Designing a helical minibinder against a Micrococcaceae cupin protein

This site on a cupin domain-containing protein from Micrococcaceae posed a mixed chemical problem. Its strands carried aromatic side chains, while nearby loops presented charges and backbone polar groups. A binder had to cover nonpolar surface without burying polar atoms unpaired.

Target sequence: MLERAGDHAFPYSLHDGPPLQMQWHFYGQSEMPVAVQSWELPPGGFEGMHSHGSSDMPLEEVYVVTAGTGHMTIDGKEYMVQAGDAVLAKVGTQHDLRNTGDVPLKLLVVWGQPKPSDYSDFGSAKMARLARDEPSSTREVRGAGTETNRSVDPR

Starting 74-residue minibinder: NKKLKKLEKELKKAEKQHKKNMKFFQKQFKKNQKKRGPNSPSVRIQKLMLKLMEEDHARYMAKLLKKIAKELKQ

All structures and outcomes here were computed, not measured. Each trial was built on, and compared with, the best design so far.

1. Gln33Lys had essentially no effect on predicted binding and was not kept. At this position in the binder's first helix, neither side chain made steady contact with the target. Binder Ser42 lost its contact with target Glu31, at no apparent cost.

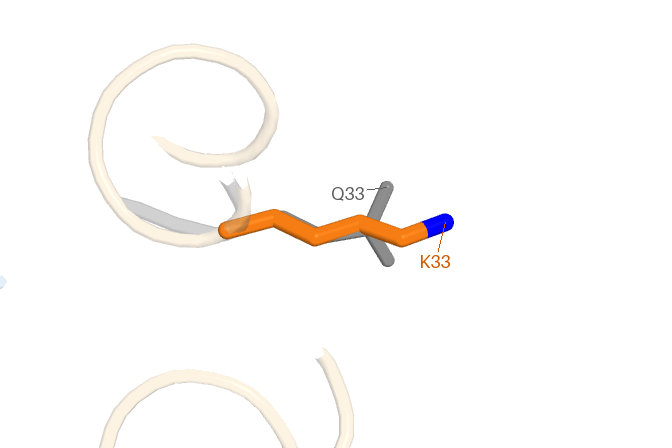
Gln33Lys, with the old side chain gray and the new one orange; target residues, blue in other close-ups, are too distant to appear. Throughout, dashed lines are the polar contacts of just the one model drawn; only those that persist from model to model count as bonds in the text.

2. Asp56Val left the binder's predicted hold much looser and was dropped. In the binder's second helix, Asp56 had hydrogen-bonded to target Tyr12 and His15, including the His15 backbone, and rested against both and Leu14. Valine's side chain cannot make those bonds, a likely cause, although the variant could not be placed reliably.

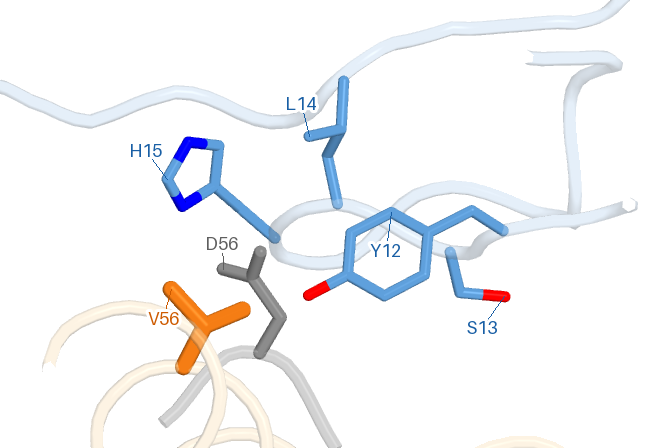
Asp56Val beside target Tyr12, Ser13, Leu14 and His15.

3. For Phe25Ala, Leu48Asp and Leu52Tyr together, the model gave impaired binding, and none was kept. First-helix Phe25 had lain against target Phe10 and Tyr27, and both second-helix leucines against target Met57 and Trp111. Removing a ring, adding charge or adding bulk could each have disturbed this packing, but the new pose was uncertain and no single edit could be blamed.

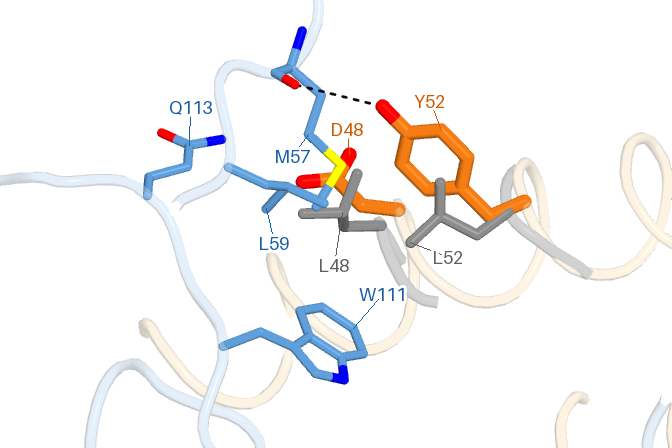
Leu52Tyr and Leu48Asp near target Met57, Leu59, Trp111 and Gln113.

4. When Glu55Asp, Asp56Tyr and Tyr60Leu were modeled in the second helix, the complex was greatly destabilized, and the set was discarded. Binder Glu55 had lacked a steady partner, while Tyr60 had covered target Ser13, Gly17 and Pro18. Losing Asp56's hydrogen bonds was a plausible cause, but the edits were not separated and no dependable structure emerged.

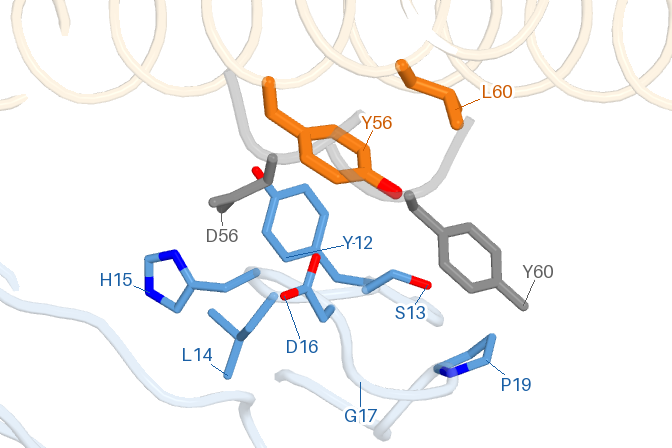
Asp56Tyr and Tyr60Leu along target Tyr12 through Gly17, and Pro19.

5. Glu10Tyr with Asp56Phe sharply weakened predicted binding and was dropped. First-helix Glu10 had only grazed target Pro19, so suspicion fell on binder position 56, where a phenyl ring could not replace the carboxylate's hydrogen bonds. The pose was too uncertain to confirm this.

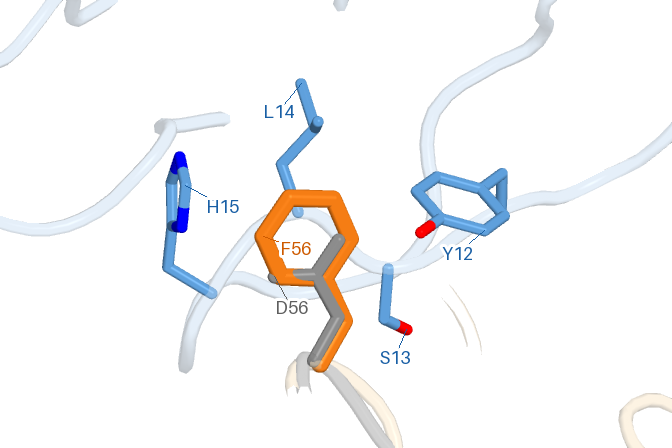
Asp56Phe, laid onto the earlier design's pose, beside target Tyr12 through His15.

6. Arg59Leu left the predicted hold tighter and was carried forward. This second-helix arginine had touched and hydrogen-bonded to target His15. Leucine gave up the bond but lay against both His15 and target Asp16, suggesting that a less flexible side chain fitting this loop was worth more.

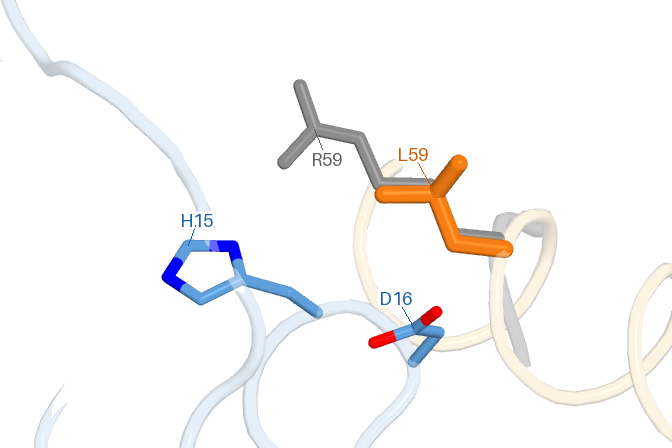
Arg59Leu next to target His15 and Asp16.

7. For Arg36Thr, the model gave impaired binding, so arginine stayed. From the first helix it had hydrogen-bonded to the backbone of target Gly28 and formed a salt bridge with target Glu31. Threonine only brushed Glu31, probably lacking the reach for more. A new contact between binder Tyr60 and target Asp16 did not compensate.

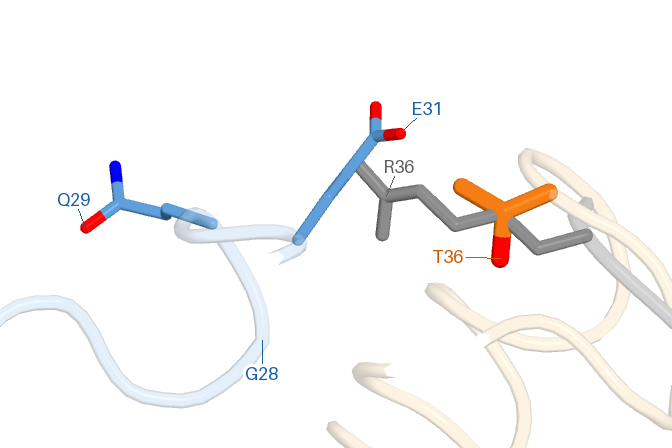
Arg36Thr near target Gly28, Gln29 and Glu31.

8. When Gln46Asn was modeled, the complex was destabilized, and the edit was dropped. Second-helix Gln46 had rested on target Tyr27, which asparagine scarcely reached. That diminished contact may have explained the result, even though binder Phe25 picked up target Trp24.

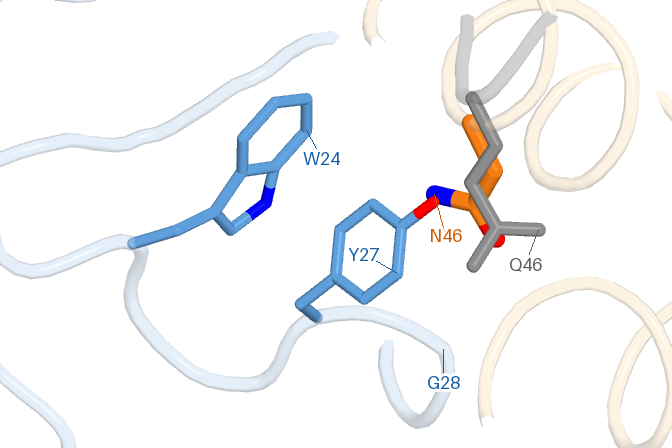
Gln46Asn beside target Trp24, Tyr27 and Gly28.

9. Met49Leu with Leu59Val weakened predicted binding, and neither second-helix edit was kept. Binder Met49 had contacted target Tyr12, Trp24 and Trp111, and binder Leu59 target His15 and Asp16. Both replacements branch nearer the backbone and might have fitted less well, but their effects were not separated and the pose was unreliable.

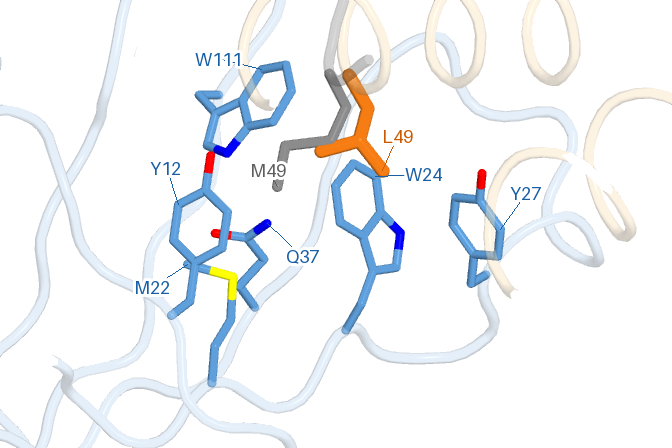
Met49Leu among target Tyr12, Met22, Trp24, Tyr27 and Trp111.

10. Asp56Ser left the predicted hold far looser and was discarded. No trustworthy pose emerged, but serine is small and polar, so bulk or greasiness could not explain every loss here. More likely, target Tyr12 and His15 needed the reach and paired acceptor oxygens of aspartate.

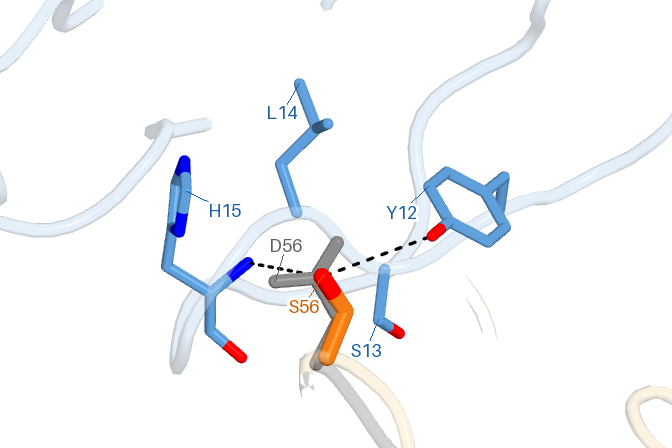
Asp56Ser beside target Tyr12, Ser13, Leu14 and His15.

11. For Gln46Ser, the model gave roughly unaltered binding, so glutamine stayed. Unlike asparagine, serine remained against target Tyr27, suggesting that this contact mattered more than side-chain length. Elsewhere, binder Phe25 gained target Trp24, and binder Asp56 lost a hydrogen bond to target His15.

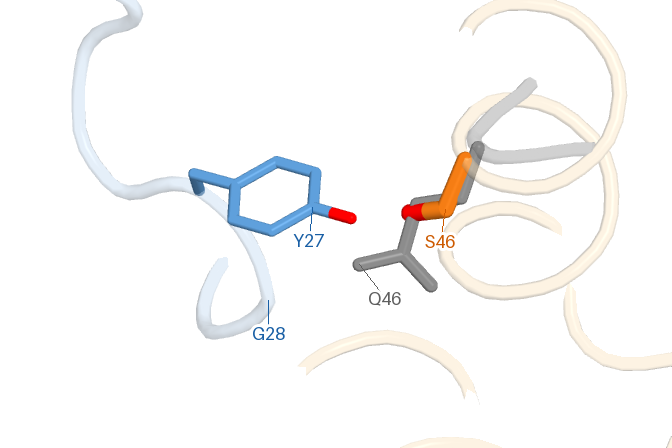
Gln46Ser next to target Tyr27 and Gly28.

12. When Phe25Arg was modeled, the complex was severely destabilized, and the edit was dropped. Binder Phe25 had set its ring against target Phe10 and Tyr27, with a backbone hydrogen bond to the latter. A charged, flexible chain probably suited this aromatic patch poorly, though its placement remained unresolved.

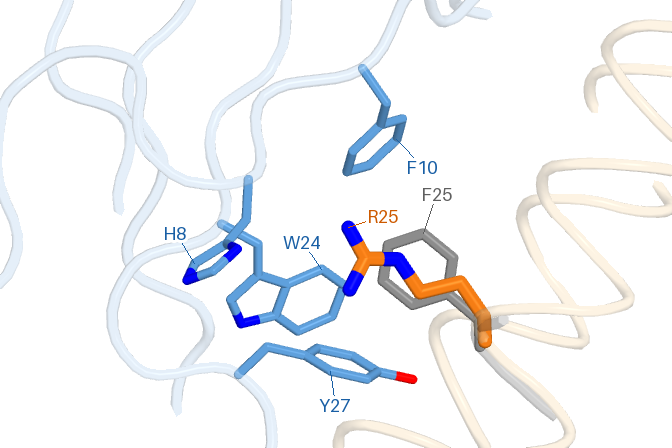
Phe25Arg near target His8, Phe10, Trp24 and Tyr27.

13. Met49Gly improved predicted binding and was carried forward. Methionine had packed against target Tyr12, Trp24 and Trp111, whereas glycine only skimmed the tryptophans. Binder Asn32 gained contact with target Gly28. The contacts did not readily explain the gain, especially as glycine usually weakens helices, though relief of crowding was a possibility.

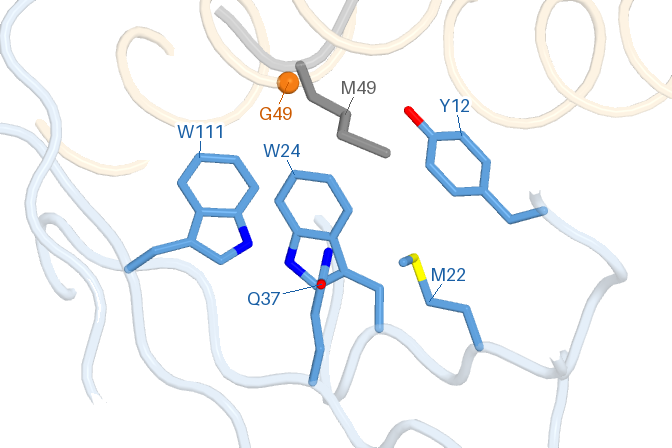
Met49Gly among target Tyr12, Met22, Trp24 and Trp111.

14. Gln28Glu with Leu48Ile left the predicted hold tighter, and both were kept. First-helix position 28 stayed against target Tyr27. Binder Ile48 retained leucine's contacts with target Met57, Trp111 and Gln113 and added target Leu59, while binder Ile45 gained target Trp24. Fuller nonpolar packing was a reasonable explanation, but neither edit was tested alone.

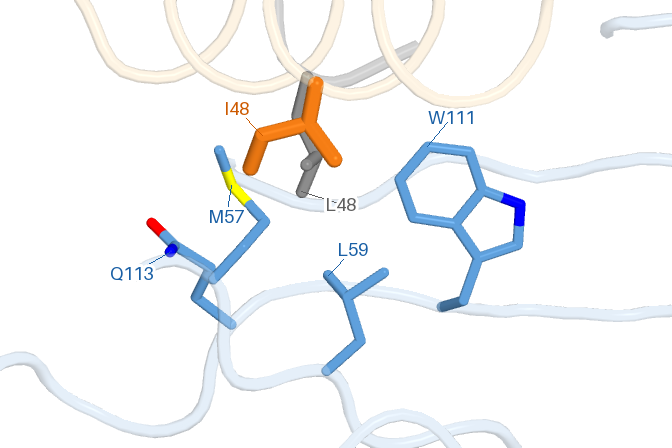
Leu48Ile beside target Met57, Leu59, Trp111 and Gln113.

15. For Ile45Phe, the model gave heavily impaired binding, so isoleucine stayed. Both second-helix side chains touched target Pro33, Val34, Ala35 and Trp111, but phenylalanine lost target Trp24. Binder Pro41 also lost target Pro33, and binder Ile48 lost target Leu59 and Trp111, as though the larger ring had propped the helix away.

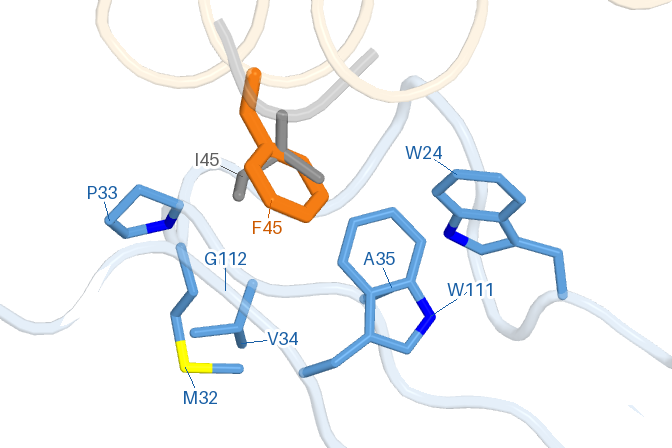
Ile45Phe among target Trp24, Pro33, Val34, Ala35 and Trp111.

16. When Lys30Glu, Asn32Ser and Ser40Ala were modeled, the complex was stabilized, and all were kept. Binder positions 30 (first helix) and 40 (loop) had no steady target contact before or after, and first-helix Ser32 touched target Gly28 less than asparagine had. Binder Arg36 and Gln46 gained hydrogen bonds to the backbones of target Ser30 and Tyr27, respectively. Arg36 lost its salt bridge to target Glu31, and binder Ile45 lost target Trp24. The benefit seemed indirect and could not be assigned to one edit.

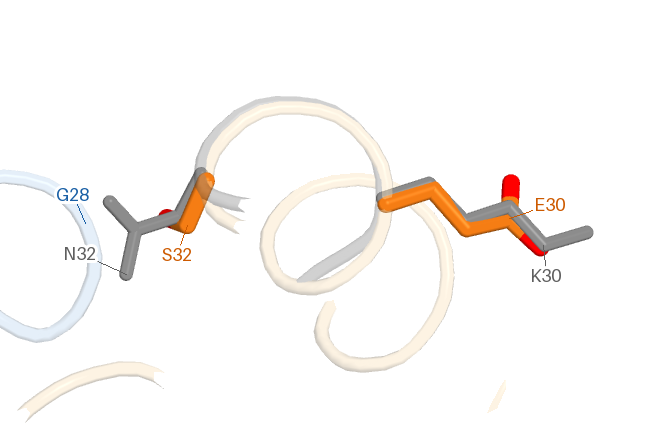
Asn32Ser and Lys30Glu with target Gly28, the old binder laid onto the new pose.

The best design overall came from trial 16 and carried Gln28Glu, Lys30Glu, Asn32Ser, Ser40Ala, Leu48Ile, Met49Gly and Arg59Leu. Its predicted binding was far better than the starting design's, and its interface was modeled with confidence.

Final sequence: NKKLKKLEKELKKAEKQHKKNMKFFQKEFEKSQKKRGPNAPSVRIQKIGLKLMEEDHALYMAKLLKKIAKELKQ

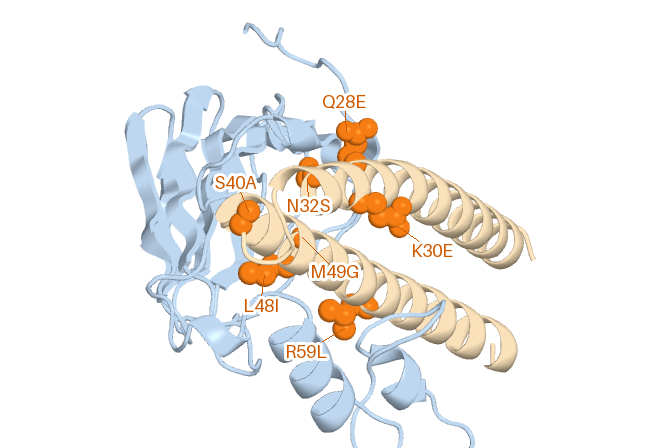
The final complex, with the target pale blue, the binder pale orange and side chains that differ from the start as orange spheres.

The predictions favored a binder anchored at three positions. Position 56 needed aspartate to hydrogen-bond to target Tyr12 and His15. Position 25 favored a phenylalanine ring against target Phe10, Trp24 and Tyr27. Position 45 favored compact, branched isoleucine against target Pro33 through Ala35 and Trp111.

Around these anchors, the models preferred a long hydrogen-bond donor at binder position 36, a side chain at 46 that stayed against target Tyr27, and aliphatic residues at 48 and 52 facing target Trp111. They also preferred leucine over arginine at binder position 59, and glycine over methionine at 49. They argued against replacing binder Asp56, putting a positive charge at 25, placing a bulky ring at 45, shortening Arg36 or using asparagine at 46.